Side-chain replacements in a minibinder against a Rhizophagus irregularis Crinkler domain protein

Target sequence: MVSINCLCLGKTSFDDTFVVNIANDSDICGSLININNLRISDLKFLIWNKKKATLGINDSDIMDLWKVNIACNDENKLKHVTTEDDIKKELGGKKLVPILLVKKLFLEQSLVDENIHIIFLEPNWNDDSSVYELVELI

Starting minibinder sequence: SAEENIVSYFIKNGIKSEKTLNFAKEFLKKHGPFYLNRLKLLARMARVAVELGISVKKVFDRVVEFLEKRGVIVPKDDFLKLFELLTEELKNQ

The two are predicted to dock like this:
Amino acid sequence: MVSINCLCLGKTSFDDTFVVNIANDSDICGSLININNLRISDLKFLIWNKKKATLGINDSDIMDLWKVNIACNDENKLKHVTTEDDIKKELGGKKLVPILLVKKLFLEQSLVDENIHIIFLEPNWNDDSSVYELVELI
Amino acid sequence: SAEENIVSYFIKNGIKSEKTLNFAKEFLKKHGPFYLNRLKLLARMARVAVELGISVKKVFDRVVEFLEKRGVIVPKDDFLKLFELLTEELKNQ
Repeated sequence: MVSINCLCLGKTSFDDTFVVNIANDSDICGSLININNLRISDLKFLIWNKKKATLGINDSDIMDLWKVNIACNDENKLKHVTTEDDIKKELGGKKLVPILLVKKLFLEQSLVDENIHIIFLEPNWNDDSSVYELVELI
Repeated sequence: SAEENIVSYFIKNGIKSEKTLNFAKEFLKKHGPFYLNRLKLLARMARVAVELGISVKKVFDRVVEFLEKRGVIVPKDDFLKLFELLTEELKNQ
């Protein structure tokens, strides 16, 4: 079992974190997936399933995950982090590609149990292509 | 924070009413920071509606449809209230 500490982008306190516990076998949409075969896309589902009542999305694949390592004494760094660029520049985060194995990122590397390990977010709906599409439909 | 970010974004885009800014902050507190970019889109589309003289309801319905097709669950009552505050403020400028 490995515990992954998660924070939604835009939250600024360790009080807003939550834990996703990954058992040796995880139920992903009715299939048992061994932790050694668990991919980042499956981790998105586990995160989403824990918080789906409050996230306002019906598809876990919409989310992007960023690997971070934020200690409690660095909590003040979260205050102004609201974009993917902020995660990269301010937190040293790395975006996780959906096909990567969870074991490579979280089992074969030592985690600090009390640190934030993942920041997750949704796509930027405010981009110019989205606005142009909406204007064209009107 | 998402709340501070939406206020800064709105101010940069001409939304100054404390009523509107507070509604947006409370919206993010209630519904979560995933709505940050959705509220930015909403503000941009409010300006489109005002500048092009398009029905507020028509533009709102299109934004909701756009988001719902992409897997977003829209809290329509609060979303509409904010959209109306945005369009009213922009019309009075």

The target is a Crinkler effector protein N-terminal domain-containing protein from Rhizophagus irregularis. Its site includes a hydrophobic patch around Cys8, Leu55, Ile57, Phe120 and Leu121, a loop carrying Glu122, Trp125 and Asn126, and a mostly helical stretch from Asp128 to Ile138. The 93-residue binder meets these mainly through helices 3 and 4 and the loop that follows, while its N-terminus reaches target Gly10, Lys79 and Thr82. All structures and changes in binding described here are computed, not measured. Each variant is compared with the baseline, the best design up to that point.

(1) V72A has a much higher predicted affinity than the starting design and becomes the baseline. This binder loop residue rests against target Trp125 both before and after. The differences lie elsewhere: binder Leu36 and Asn37 gain backbone hydrogen bonds to target Glu122, and binder Tyr35 meets target Gly56, although binder Phe34 leaves target Met63. The smaller side chain may let helix 3 settle more favorably against the target.

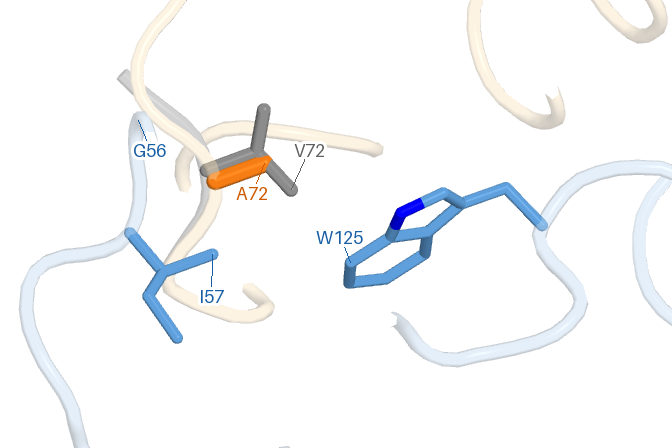
V72A beside target Gly56, Ile57 and Trp125, with the old side chain in gray, the new one in orange and target residues in blue. In every panel, a dashed line is a polar contact in that particular model; the text goes by what most predictions agree on, which may be fewer bonds.

(2) Y9A/L41I is predicted to destabilize the complex. In binder helix 1, Ala9 gives up the tyrosine's marginal contact with target Asn126. In helix 3, Ile41 keeps the leucine's contacts with target Trp125, Asn126 and Leu134 and adds Val131. These contacts do not explain the decline. A β-branched residue may suit the helix less well, but neither replacement is tested alone.

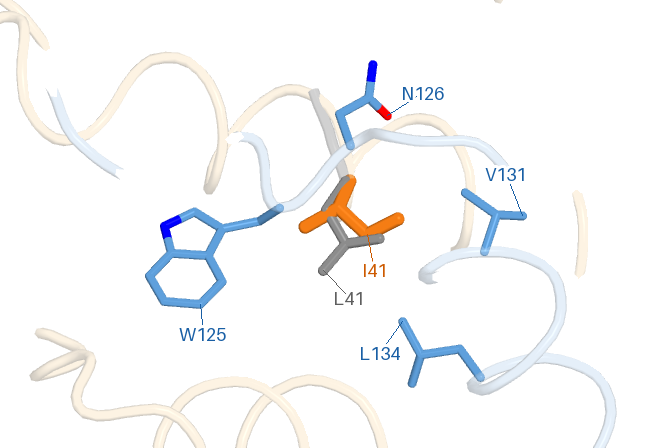
L41I with target Trp125, Asn126, Val131 and Leu134.

(3) For S1L/V59I, predicted affinity is lower. Binder Ser1 forms a backbone hydrogen bond with target Lys79, whereas Leu1 only grazes target Gly10, Thr12, Lys79 and Thr82. Binder position 59, in helix 4, contacts target Ile138 with either side chain. Trading a defined bond for loose contacts is a plausible cost, though the bulkier Ile59 may contribute.

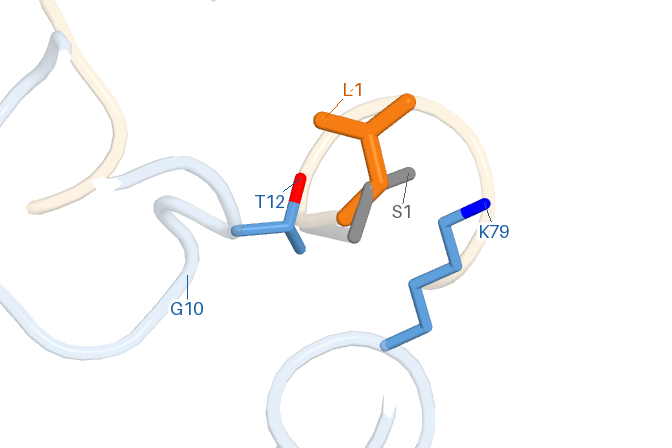
S1L near target Gly10, Thr12 and Lys79.

(4) Y35F/F66L lowers predicted affinity. Binder residue 35 still lies against target Gly56 without its hydroxyl. In helix 4, Leu66 retains contact with target Glu133 and Leu134 but not Ser130, which now forms a hydrogen bond with binder Arg70. Leucine probably covers the target helix less fully than the phenyl ring, although the two replacements are not separated.

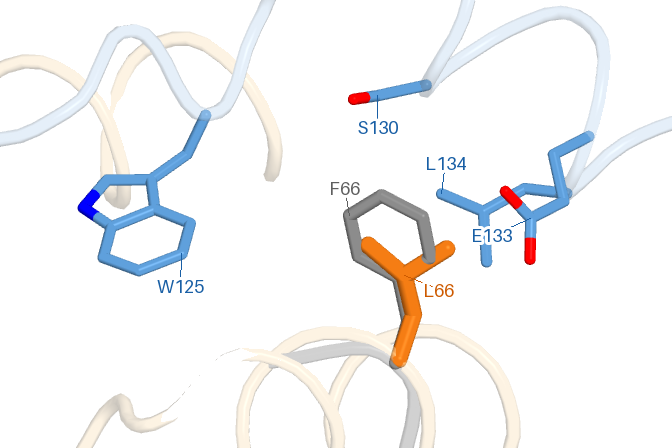
F66L with target Trp125, Ser130, Glu133 and Leu134.

(5) Y35H/R62T is predicted to stabilize the complex, and both replacements join V72A in the baseline. In binder helix 4, Arg62 contacts target Ile138, while Thr62 also reaches Leu137. A compact, methyl-bearing side chain may suit this hydrophobic end of the target better than a long, charged one. Binder His35 exchanges the contact with target Gly56 for a faint one with Glu122, and the backbone bonds from binder Leu36 and Asn37 to Glu122 disappear. Meanwhile, binder Tyr9 and Arg44 gain hydrogen bonds to target Asn126. The net gain belongs to the pair.

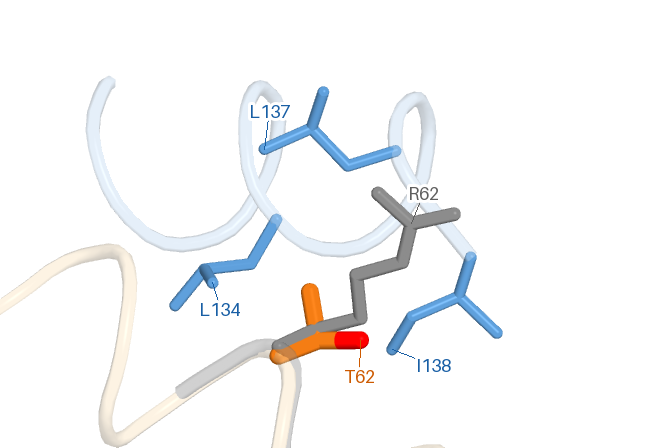
R62T beside target Leu134, Leu137 and Ile138.

(6) K58E leaves predicted affinity essentially unchanged and is not carried forward. Neither lysine nor glutamate at this position in binder helix 4 makes a persistent contact with the target, which probably explains why reversing the charge matters so little.

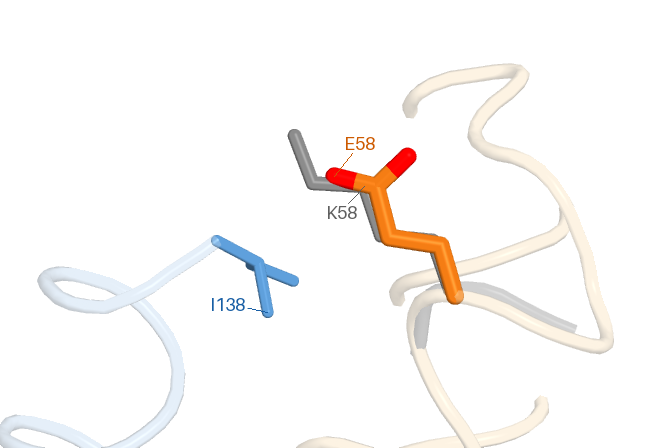
K58E shown with target Ile138.

(7) With F66I, predicted affinity is lower. Binder Ile66 keeps target Leu134 and picks up Leu137, but loses the ring's contacts with Ser130 and Glu133. Binder Arg38 and Val48 also lose their packing against target Trp125 and Val135, respectively. This single replacement ties the decline to position 66 and suggests that a broad ring fits the target helix better than a branched aliphatic group.

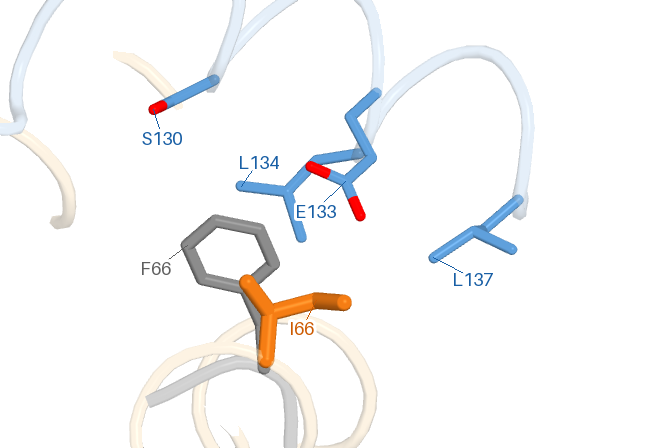
F66I with target Ser130, Glu133, Leu134 and Leu137.

(8) L41N/M45I is predicted to destabilize the complex strongly. Both positions lie in binder helix 3. Asn41 touches target Trp125 and Asn126 but no longer Leu134, while Ile45 keeps the methionine's contact with Leu134. Binder Tyr9 and Lys40 also let go of target Asn126. Placing a polar amide between hydrophobic side chains is a likely penalty, though a contribution from Ile45 cannot be excluded.

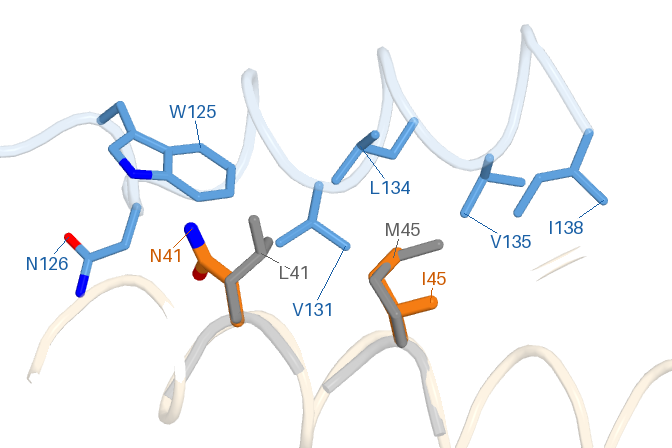
L41N/M45I with target Trp125, Asn126, Val131, Leu134, Val135 and Ile138.

(9) Predicted affinity is much lower for A2Q/F66L. In the baseline, binder Ala2 sits against target Gly10 and shares a backbone hydrogen bond with it, while binder Phe66 covers the target helix. The variant cannot be placed reliably on the target, so its contacts are unknown. Variant 4 retains a defined interface with F66L, which hints that Gln2 or the combination adds a penalty, although the baselines differ.

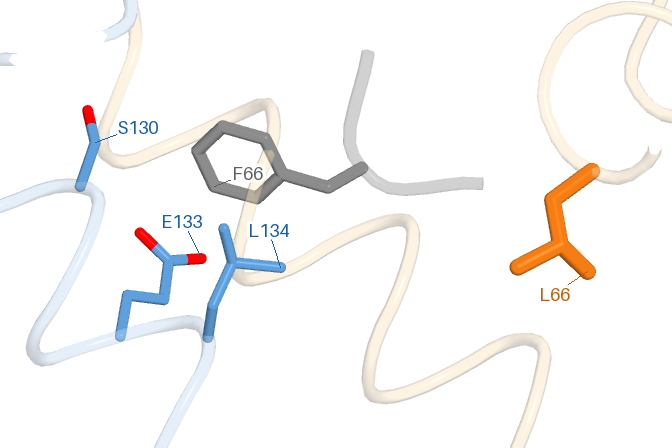
F66L, with the variant superimposed on the earlier design's pose, beside target Ser130, Glu133 and Leu134.

(10) H35Y/L52R has about the same predicted affinity as the baseline, which stays in place. Binder Tyr35 returns to target Gly56, and binder Asn37 gains hydrogen bonds and packing with target Glu122. Further along helix 3, Arg52 just brushes target Val135, where leucine has no lasting target contact. The added contacts bring no net benefit, and opposing effects of the two replacements remain possible.

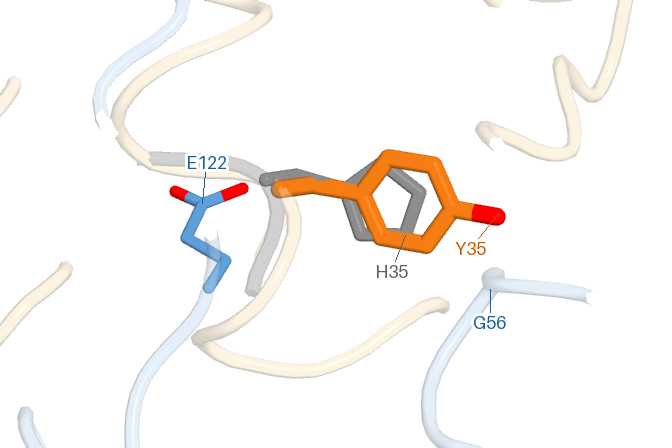
H35Y with target Gly56 and Glu122.

(11) L67K sharply lowers predicted affinity. Leu67, in binder helix 4, lies against target Trp125, and the lysine variant yields no dependable model of the complex. A reasonable inference is that a charged group is poorly tolerated in the hydrophobic packing around the indole ring, or that it disturbs the binder's own fold.

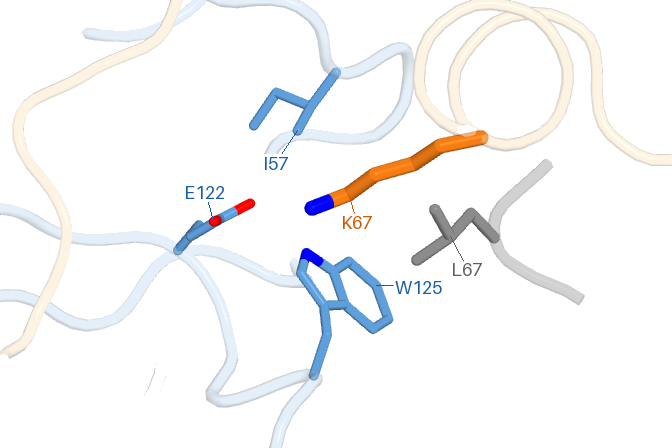
L67K, with the variant overlaid on the earlier design's pose, near target Ile57, Glu122 and Trp125.

(12) F34Y/G71Y is predicted to destabilize the complex markedly. In binder helix 3, Tyr34 keeps most of the phenylalanine's contacts in the hydrophobic patch, loses target Met63, and forms hydrogen bonds to the backbone of target Leu121 and Glu122. In the binder loop, Tyr71 preserves the backbone bond to target Asn58 and adds packing against Asn58, Asp59 and Ile62. The contacts alone do not account for the result. Burying a hydroxyl, or losing a glycine that lets the loop turn, could outweigh the additions.

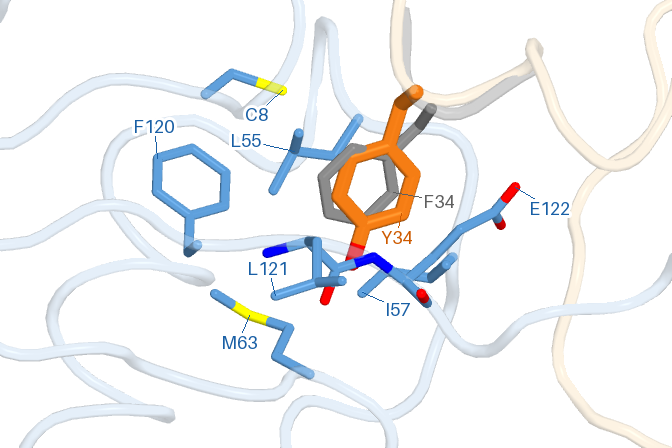
F34Y among target Cys8, Leu55, Ile57, Met63, Phe120, Leu121 and Glu122.

(13) L36K gives a lower predicted affinity. Leu36, in binder helix 3, rests against target Thr82, whereas Lys36 forms a hydrogen bond to that residue's backbone. The new bond apparently does not repay the loss of a nonpolar side chain, perhaps because the charged amine must shed water to form it.

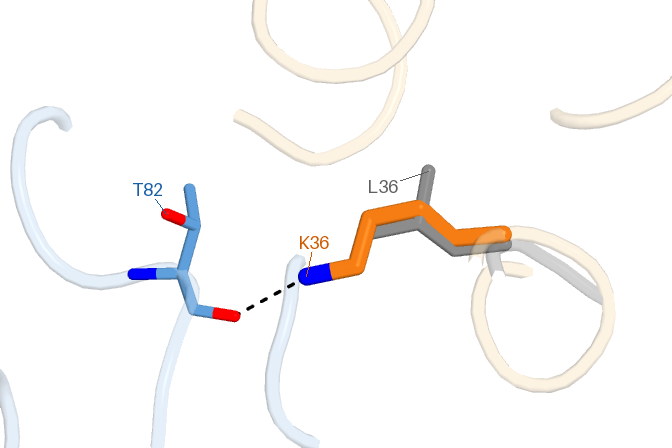
L36K beside target Thr82.

(14) For H35Y/L36I, predicted affinity is higher, and this variant becomes the baseline, retaining Thr62 and Ala72. Binder Tyr35 regains target Gly56. Binder Ile36 gives up the leucine's contact with target Thr82 and, like binder Asn37, forms a backbone hydrogen bond to target Glu122. Asn37 also shifts its packing from target Asn124 to Glu122 and Trp125. H35Y brings no net gain in variant 10, which points toward Ile36 or the combination, but L52R confounds that comparison.

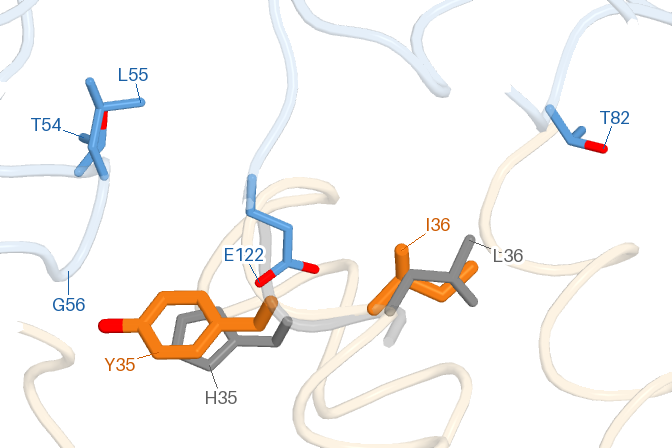
H35Y/L36I with target Thr54, Leu55, Gly56, Thr82 and Glu122.

(15) L41F/V48R has a far lower predicted affinity. Binder Phe41 keeps target Trp125 but trades Asn126 and Leu134 for Val131. Binder Arg48 only skims target Tyr132 and Val135, replacing the valine's firmer contact with Val135. The backbone bonds from binder Ala2 to target Gly10 and from binder Ile36 to target Glu122 are also lost. These distant losses suggest that extra bulk on helix 3, from either replacement, shifts the binder.

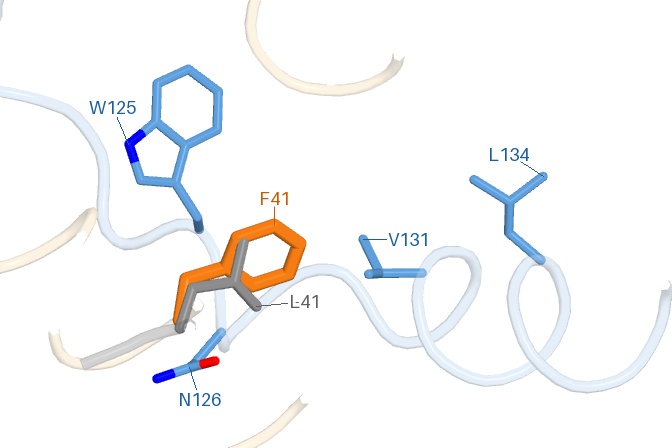
L41F with target Trp125, Asn126, Val131 and Leu134.

(16) R38K is predicted to destabilize the complex greatly. In binder helix 3, Lys38 preserves the salt bridge to target Glu122 and the contact with Trp125, but lacks the arginine's hydrogen bonds to the backbone of target Leu55 and Gly56. Positive charge alone therefore seems insufficient. The flat guanidinium group donates hydrogen bonds in several directions and can link two target loops in a way the lysine here does not.

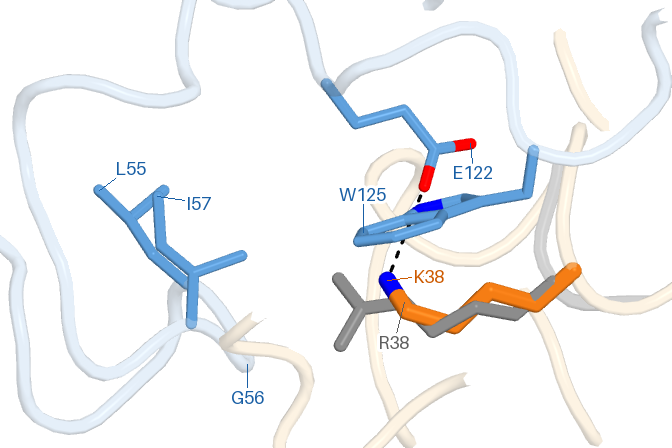
R38K among target Leu55, Gly56, Ile57, Glu122 and Trp125.

(17) Predicted affinity is lower with F66H. Binder His66 contacts target Glu133 and Leu134 but misses Ser130, as leucine and isoleucine do at this position. An aromatic ring as such does not appear to be enough, and the larger, less polar ring of phenylalanine probably matches this surface better.

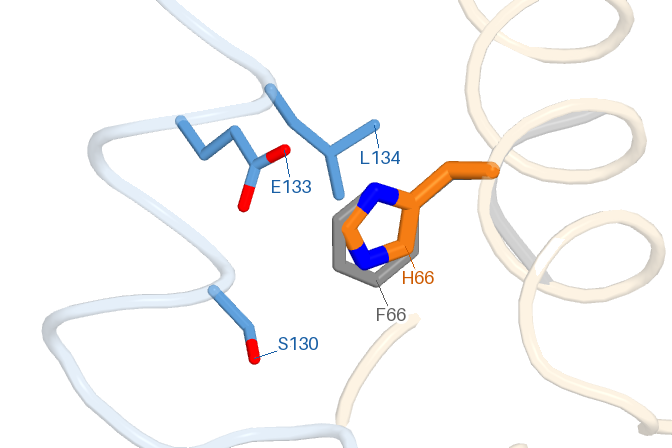
F66H beside target Ser130, Glu133 and Leu134.

(18) N5E/F34Q lowers predicted affinity substantially. In binder helix 1, Glu5 still touches target Thr82 but loses the asparagine's hydrogen bond to it. Binder Gln34 bonds to the backbone of target Thr54 and Leu55 and stays against Leu55, abandoning Cys8, Ile57, Phe120, Leu121 and Glu122. Binder Ala2 and Ile36 also lose their backbone bonds to the target. Vacating the hydrophobic patch is a likely cause, though its share is not isolated.

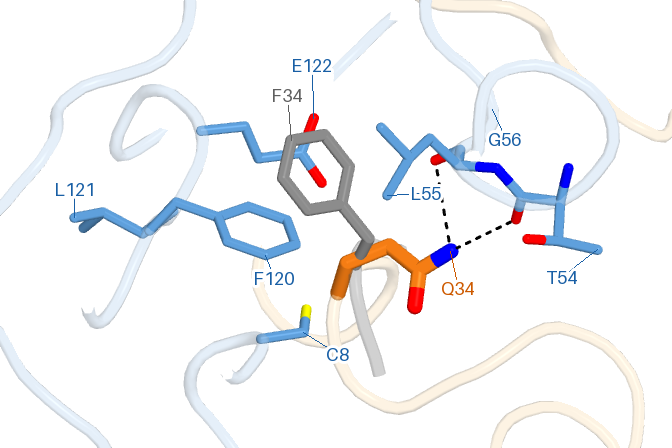
F34Q with target Cys8, Thr54, Leu55, Phe120, Leu121 and Glu122.

(19) F34N/I36Y is predicted to destabilize the complex severely. Binder Asn34 reaches only target Leu55, through packing and a hydrogen bond to its backbone. Binder Tyr36 has no stable target contact, and the backbone bonds from binder positions 36 and 37 to target Glu122 both vanish. The pair appears to leave the patch unfilled while loosening the adjoining part of helix 3.

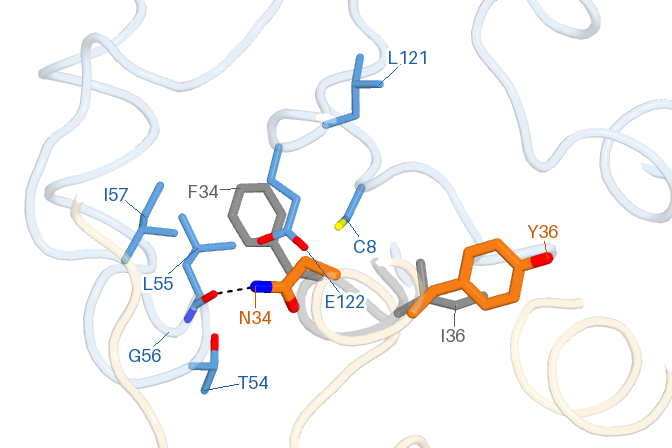
F34N/I36Y with target Cys8, Leu55, Ile57, Leu121 and Glu122.

The best design overall is variant 14, whose predicted affinity is much higher than that of the starting design and whose interface is modelled with confidence. It carries L36I/R62T/V72A, with position 35 restored to tyrosine.

Final minibinder sequence: SAEENIVSYFIKNGIKSEKTLNFAKEFLKKHGPFYINRLKLLARMARVAVELGISVKKVFDTVVEFLEKRGAIVPKDDFLKLFELLTEELKNQ

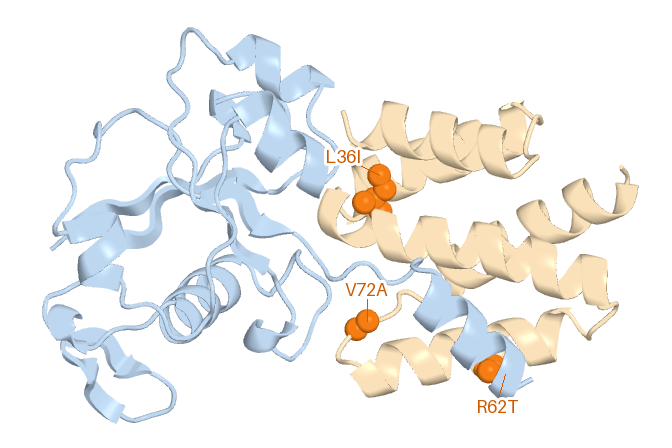
The final complex, with the target in pale blue, the binder in pale orange and the side chains of L36I/R62T/V72A as orange spheres.

The predictions favor a binder that combines close-fitting nonpolar side chains with hydrogen bonds to the target's loops. Single replacements give the clearest support for binder Arg38, which links target Glu122 to the Leu55 and Gly56 backbone, binder Leu67 against target Trp125, and binder Phe66 across target Ser130, Glu133 and Leu134. Paired replacements suggest, less directly, keeping binder Phe34 in the hydrophobic patch, binder Leu41 between target Trp125 and Leu134, and binder Val48 against target Val135.

Around these anchors, the predictions prefer a small alanine to valine at binder position 72. They also favor designs with binder Thr62 beside target Leu137 and Ile138, and with binder Tyr35 and Ile36 near target Gly56 and Glu122, although these gains arise in pairs. Binder position 58 tolerates either charge. The predictions argue against lysine at binder positions 36, 38 and 67, against smaller side chains at 66 and, more tentatively, against polar groups at 34 and 41 or added bulk at 41, 48 and 71. Extra contacts alone are a poor guide, since several variants gain hydrogen bonds and still lose predicted affinity.